# Nanobody design review: 4a-hydroxytetrahydrobiopterin dehydratase

The target is a 4a-hydroxytetrahydrobiopterin dehydratase from Alphaproteobacteria, possibly one domain of a larger protein. The site centers on its N-terminal helix and the following loop and strand.

Target sequence: MNEKLLSYFLENNWEVRSDNKTALKVFKFKDFKCAFSWMILLAFVSENQNHHPEWKNVYNKIEVTLTTHDLGMLSERDVNLAKEMDKEFEKYIQKV

Starting nanobody: QVQLQESGGGLVQAGGSLRLSCAASAAISSFYQLGWYRQAPGKERAAAAAAYSSGNTAAADSVKGRFTISRDNAKNTVYLQMNSLKPEDTAVYYCAASYIGSPYPNYWGQGTQVTVSS

Numbering runs sequentially along each chain, without an antibody scheme. All structures are modeled, and every statement about binding is a prediction from those models rather than a measurement.

Initially, the binder's framework lies against the target's helix around Glu3, Leu10 and Glu11. CDR2 meets the strand at Glu15 and Val16, while CDR1 and CDR3 reach Asn13. Each round is compared with the best design so far, and its changes are dropped unless stated otherwise.

## Round 1: Tyr52→Asp/Asn56→Arg/Gly101→Ser

Predicted affinity is far lower. In CDR2, Tyr52 had hydrogen-bonded to the target's Trp14 and Val16 backbone, and Asn56 to Glu15. The variant has no reliable pose, so its contacts are unknown, though an aspartate near Glu15 could be repelled.

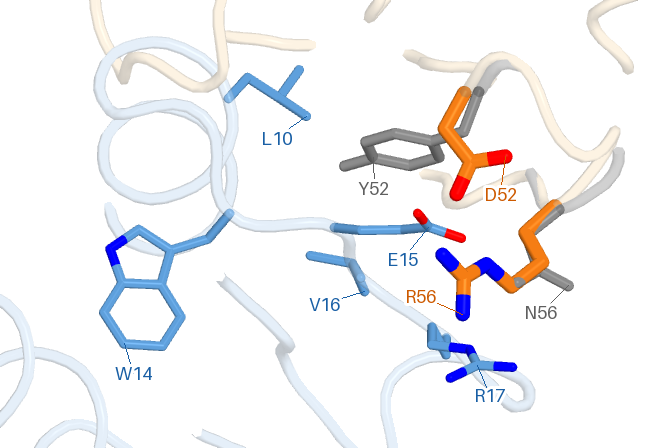
Tyr52→Asp/Asn56→Arg laid onto the earlier pose near Trp14, Glu15 and Val16, with old side chains gray, new ones orange and target residues blue. The close-ups each come from a single predicted structure, whose polar contacts are dashed; the text counts only contacts that most of the models share.

## Round 2: Tyr52→Trp/Ser53→Gly/Ser102→Ala

This set is predicted to boost binding and is carried forward. Trp52 trades tyrosine's hydrogen bonds for packing against the target's Leu10, Glu15 and Val16. Position 53 still makes no steady contact, and Ala102 retains the backbone bond to the target's Asn13. The broader ring is a plausible cause, but it is not tested alone.

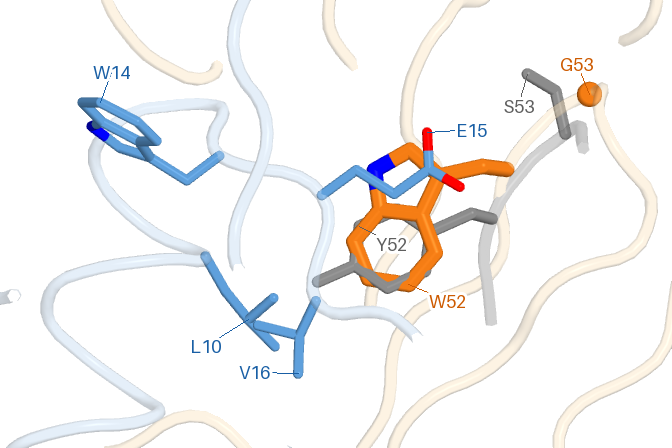
Tyr52→Trp/Ser53→Gly beside target Leu10, Trp14, Glu15 and Val16.

## Round 3: Tyr32→Phe/Gln33→Lys/Pro103→Ala

The calculation strongly disfavors these changes. In CDR1, Phe32 only grazes the target's Asn13, and Lys33 shifts its packing from Leu10 to Asn13. In CDR3, Ala103 keeps proline's contact with the target's Phe89 but loses Ile93 and the backbone bond to Lys25. Any of these losses could contribute.

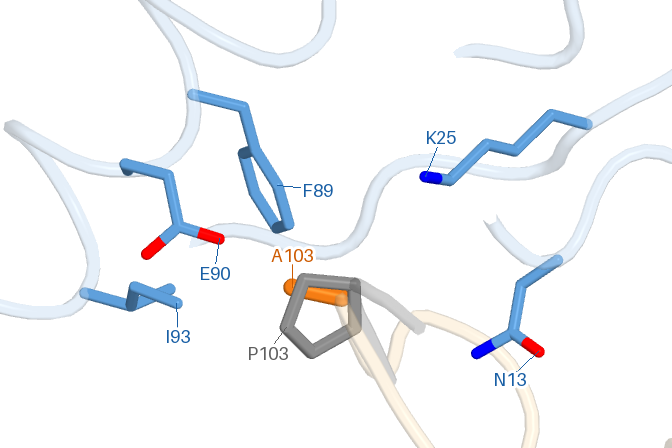
Pro103→Ala with target Lys25, Phe89 and Ile93.

## Round 4: Tyr104→Gly

Predicted affinity is higher, and Gly104 stays. The CDR3 tyrosine had only brushed the target's Glu11, Asn12, Asn13 and Glu90, and glycine just skims Glu11. Binder Ala59 and Asp61 regain backbone bonds to the target's Asn20 and Met1, while Pro103 loses contacts. Removing a bulky, little-used ring may let the binder settle more comfortably.

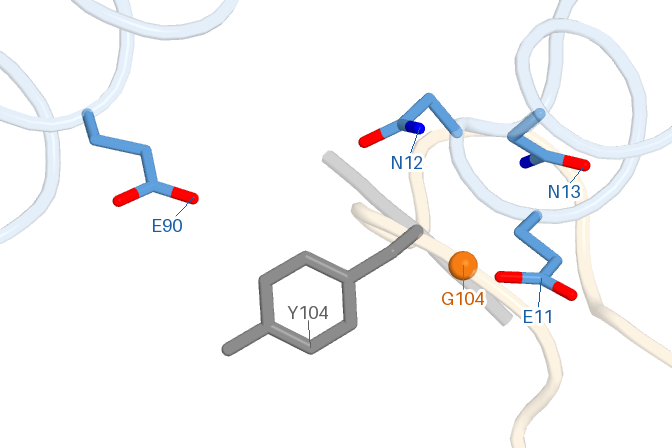
Tyr104→Gly near target Glu11, Asn12, Asn13 and Glu90.

## Round 5: Gln33→Lys/Trp52→Met

The pair is predicted to be very harmful. Lys33 reproduces glutamine's contacts with the target's Leu10, but Met52 rests only on Glu15, giving up Leu10 and Val16. A flexible chain probably covers this patch less well than a flat ring, and lysine's charge may add a cost.

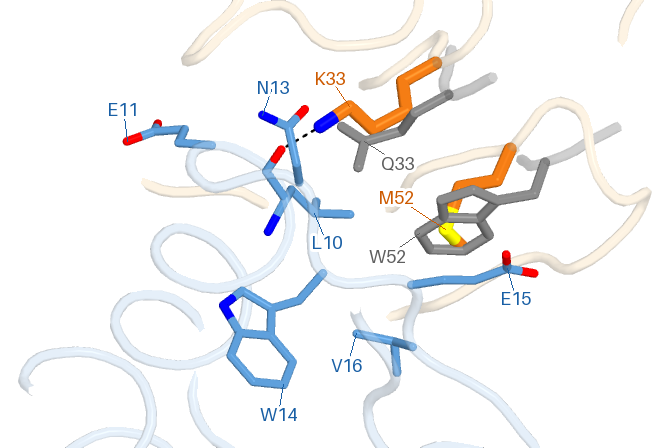
Gln33→Lys/Trp52→Met around target Leu10, Glu15 and Val16.

## Round 6: Trp52→Tyr/Pro103→His/Gly104→His

Predicted binding falls sharply. Tyr52 recovers its hydrogen bonds to the target's strand but no longer packs against Leu10 or Val16. His103 bonds to the target's Lys25, and His104 to Glu11 and Asn12. These added polar contacts, which must compete with water, apparently cannot offset lost packing or a more crowded CDR3.

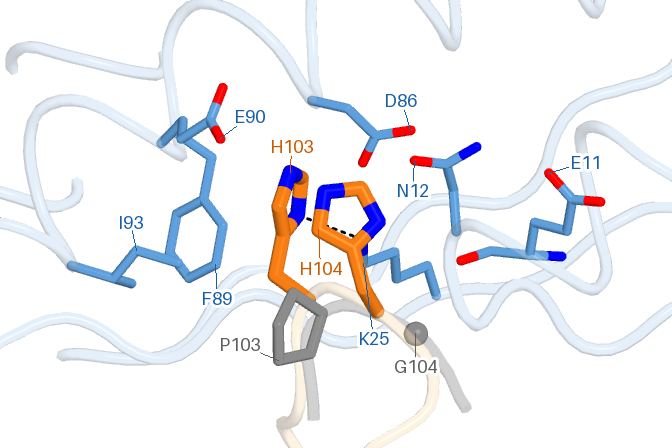
Pro103→His/Gly104→His among target Glu11, Asn12, Lys25, Glu90 and Ile93.

## Round 7: Ala50→Thr/Ala59→Lys/Gly104→Thr

Here predicted affinity is much lower. In CDR2, Thr50 still meets the target's Leu10 and Lys59 keeps the backbone bond to Asn20, while Thr104 in CDR3 now presses on Glu11. The contacts do not explain the drop.

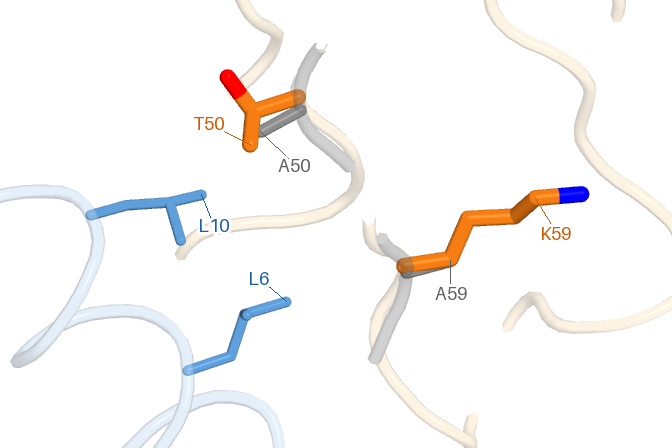
Ala50→Thr/Ala59→Lys with target Leu6 and Leu10.

## Round 8: Trp52→Met/Ala58→Val

The calculation disfavors this combination. Met52 touches the target's Leu10 and Glu15 but not Val16, and binder Asn56 leaves the target's Arg17. Val58, also in CDR2, contacts Val16 as alanine did. Losing tryptophan is the likelier liability.

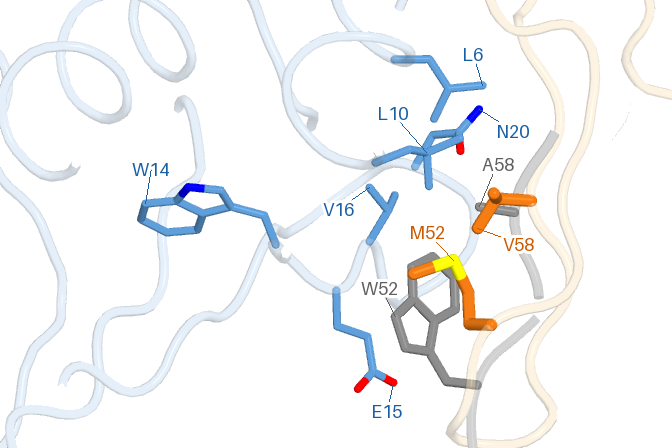
Trp52→Met/Ala58→Val facing target Leu6, Leu10, Glu15 and Val16.

## Round 9: Gln33→Ile/Ala50→Ile/Ala102→Thr

Together these are predicted to diminish binding. Ile33 cannot form glutamine's hydrogen bond to the target's Leu10 backbone and lies against Asn13 instead. Ile50 and Thr102 keep their predecessors' contacts. The pose shifts, breaking the salt bridge from framework Arg38 to the target's Glu3, perhaps because branched side chains crowd Leu10.

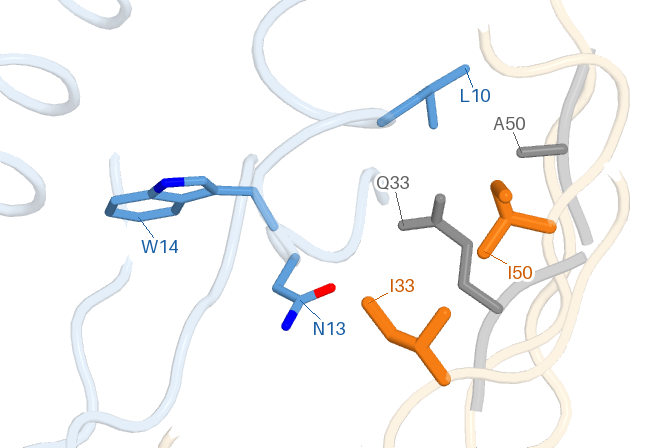
Gln33→Ile/Ala50→Ile near target Leu10 and Asn13.

## Round 10: Ser30→Glu/Gln33→Lys

A large loss of affinity is predicted. Position 30 in CDR1 has no lasting contact either way. Lys33 still bonds to the target's Leu10 backbone but packs against Asn13 instead, and the binder moves, losing its salt bridge to the target's Glu3. Lysine is the main suspect, though a distant effect of Glu30 remains possible.

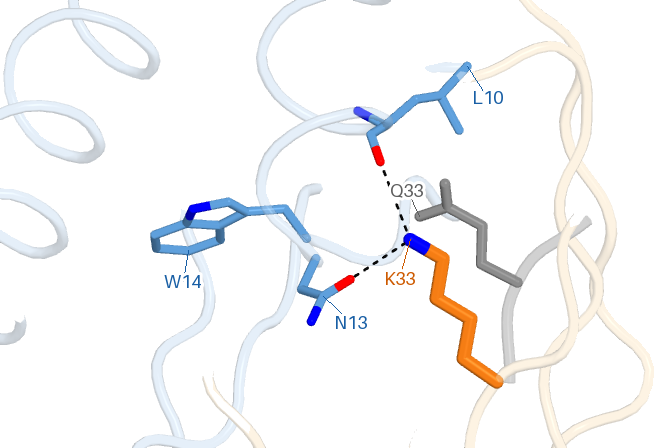
Gln33→Lys beside target Leu10, Asn13 and Trp14.

## Round 11: Trp52→Ile/Asn56→Tyr/Tyr99→Arg

These changes are predicted to diminish binding greatly. Ile52 loses steady contact with the target. Tyr56 leans on the target's Glu15 without asparagine's hydrogen bonds to Glu15 and the Val16 backbone. In CDR3, Arg99 loses the backbone bond to the target's Asn13. Both loops appear to loosen.

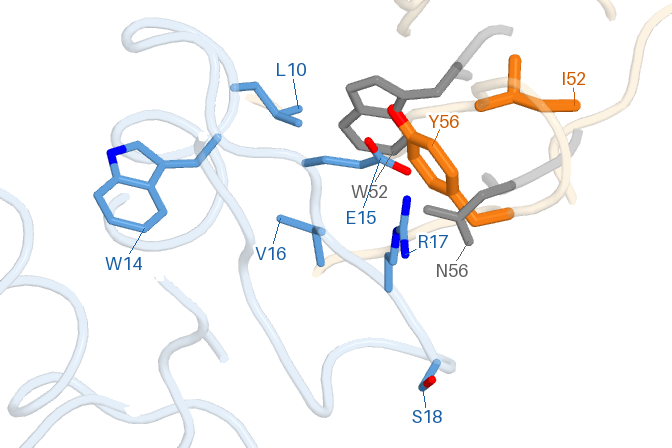
Trp52→Ile/Asn56→Tyr along target Glu15, Val16 and Arg17.

## Round 12: Gln33→Lys/Trp52→Tyr/Gly104→Tyr

The trio is heavily disfavored by the calculation. Lys33 again turns toward the target's Asn13, and Tyr52 gives up packing on Leu10 and Val16. Tyr104 reaches the target's Glu90 and Ile93, but the pose shifts and the Glu3 salt bridge disappears. Contact gained at one end seems a poor trade for anchoring lost at the other.

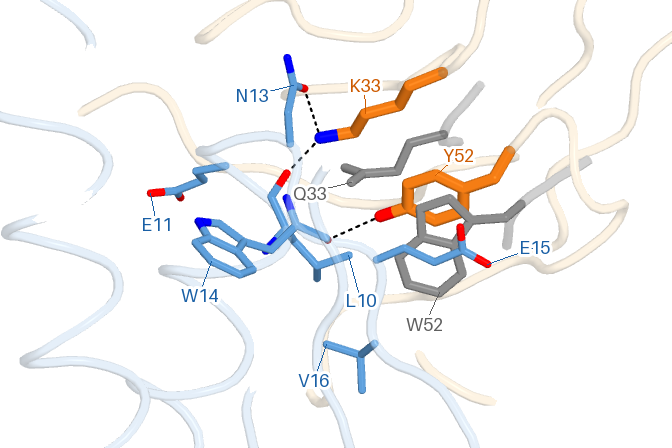
Gln33→Lys/Trp52→Tyr around target Leu10, Asn13, Trp14 and Glu15.

## Round 13: Trp52→Met/Pro105→Ile

Predicted affinity is lower. Ile105 in CDR3 sits against the target's Glu11, as proline did. Met52 again misses the target's Val16, and binder Asn56 loses its hold on Val16 and Arg17. This suggests that tryptophan also helps position its neighbor.

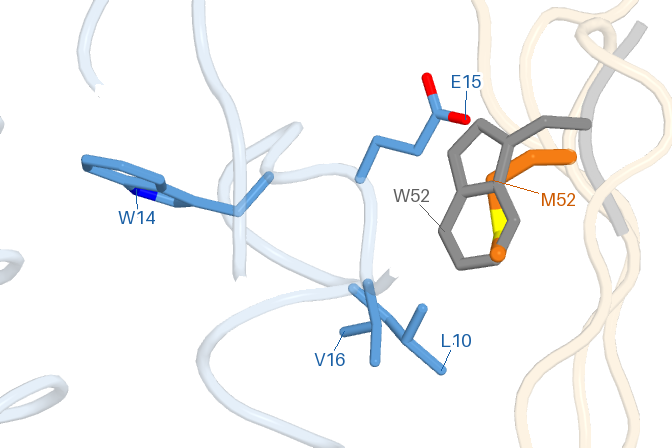
Trp52→Met with target Leu10, Glu15 and Val16.

## Round 14: Tyr32→Asp/Ala59→Pro

This pair is predicted to be harmful. Asp32 loses tyrosine's packing on the target's Asn13 and its hydrogen bond to Glu15, whose charge may repel it. Pro59, which has no backbone NH, loses the bond to the target's Asn20 and only brushes Leu6.

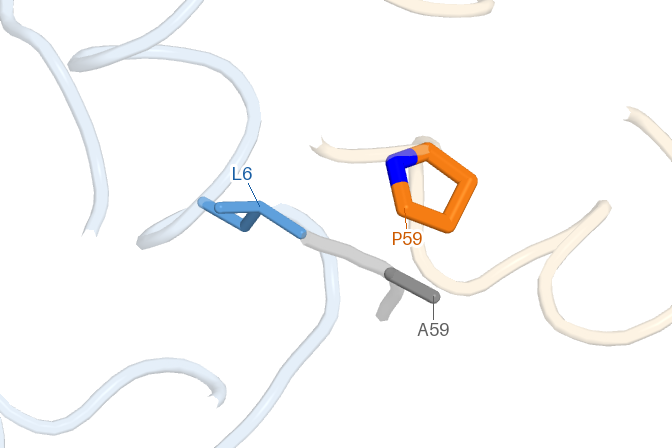
Ala59→Pro near target Leu6.

## Round 15: Ala58→Val/Pro105→Ile

The calculation favors these two, and both enter the best design so far. Val58 extends alanine's contact with the target's Val16 to Leu6 and Leu10, a hydrophobic cluster suited to a small branched side chain. Ile105 has the backbone NH that proline lacks and bonds to the target's Glu11 backbone.

Each change was disfavored alongside Met52, which points to methionine as the problem in rounds 8 and 13. Their separate contributions remain unknown.

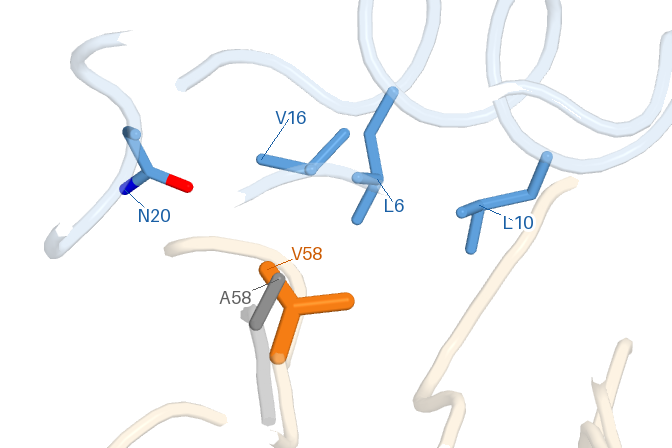
Ala58→Val against target Leu6, Leu10 and Val16.

## Round 16: Val58→Leu/Ser98→Thr/Pro103→Phe

Predicted affinity drops steeply. Leu58, although larger, loses the target's Leu10. In CDR3, Thr98 loses serine's hydrogen bond to the target's Asn13, and Phe103 exchanges Phe89 and the Lys25 bond for Glu90. Shape seems to matter more than added hydrophobic bulk.

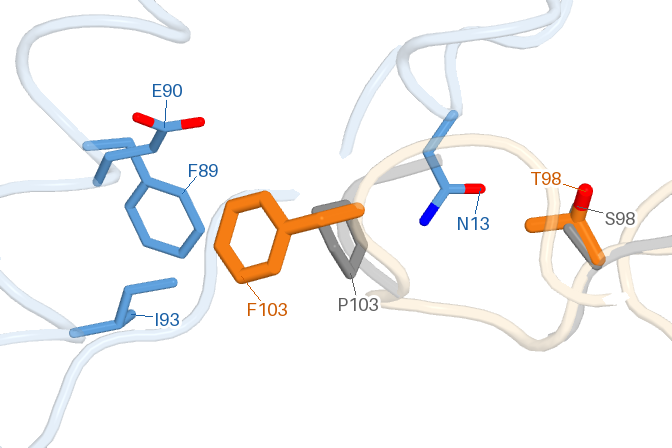
Ser98→Thr/Pro103→Phe near target Asn13, Phe89, Glu90 and Ile93, with the old binder laid onto the new pose.

## Round 17: Tyr99→Val

This change is predicted to diminish binding. The backbone bond to the target's Asn13 survives, though binder Tyr32 stops packing against the target's Glu15. Direct contacts explain little here, and the ring may instead support the binder's own loops.

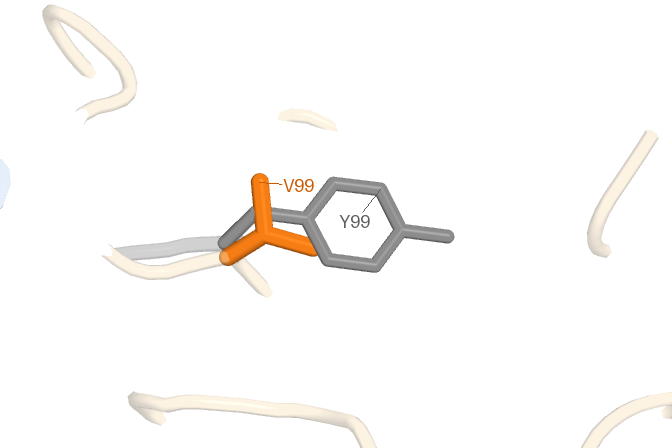
Tyr99→Val, with no target residue close enough to draw.

## Round 18: Trp52→Ile

On its own, this change is predicted to be very harmful. Ile52 keeps the target's Leu10 but loses Glu15, and binder Ala47 and Val58 both come off Leu10. Hydrophobicity alone appears insufficient, and tryptophan's breadth probably organizes the surrounding packing.

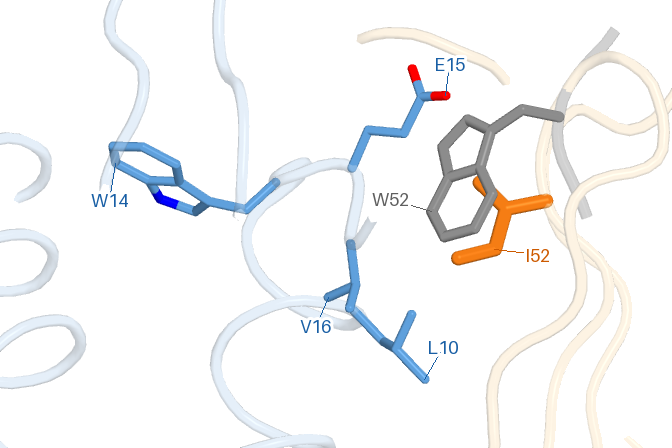
Trp52→Ile beside target Leu10, Trp14, Glu15 and Val16.

## The resulting design

The best design overall comes from round 15 and carries Tyr52→Trp/Ser53→Gly/Ala58→Val/Ser102→Ala/Tyr104→Gly/Pro105→Ile. Its predicted affinity is far higher than that of the start, and its interface is modeled with confidence.

Final nanobody: QVQLQESGGGLVQAGGSLRLSCAASAAISSFYQLGWYRQAPGKERAAAAAAWGSGNTVAADSVKGRFTISRDNAKNTVYLQMNSLKPEDTAVYYCAASYIGAPGINYWGQGTQVTVSS

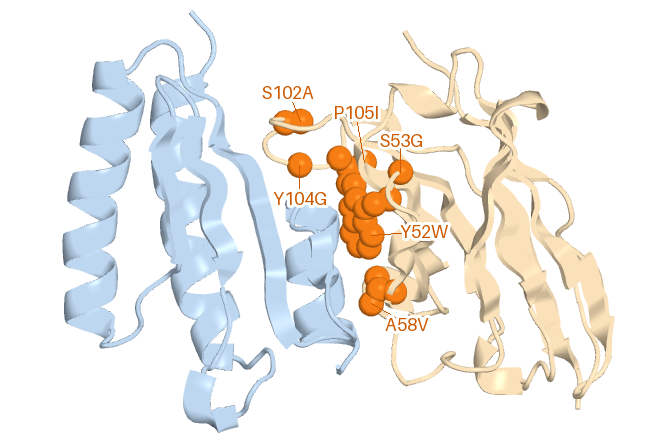
The final complex, with the target pale blue, the binder pale orange and side chains that differ from the start shown as orange spheres.

## What this target wants from a binder

The predictions favor close-fitting coverage of the target's Leu6, Leu10 and Val16. That means a broad aromatic at binder position 52, a compact branched residue at 58, and small alanines at 47 and 50. Trp52 has the strongest support, since every round replacing it lowers predicted affinity.

Polar contacts surround this core in the favored model. Binder Gln33 bonds to the target's Leu10 backbone, Tyr32 and Asn56 to Glu15, and Ser98 and the CDR3 backbone to Asn13. Framework Arg38 and Arg45 pair with the target's Glu3 and Glu11. Elsewhere in CDR3, the predictions favor an aromatic at 99, proline at 103 against the target's Phe89 and Ile93, glycine at 104, and isoleucine at 105 with its backbone NH available.

The calculation argues against aliphatic residues at 52, bulk at 104, lysine at 33, larger side chains at 50, and acidic residues facing the target's Glu15. Only the first two warnings have single-change evidence. The others come from combined changes and are less certain.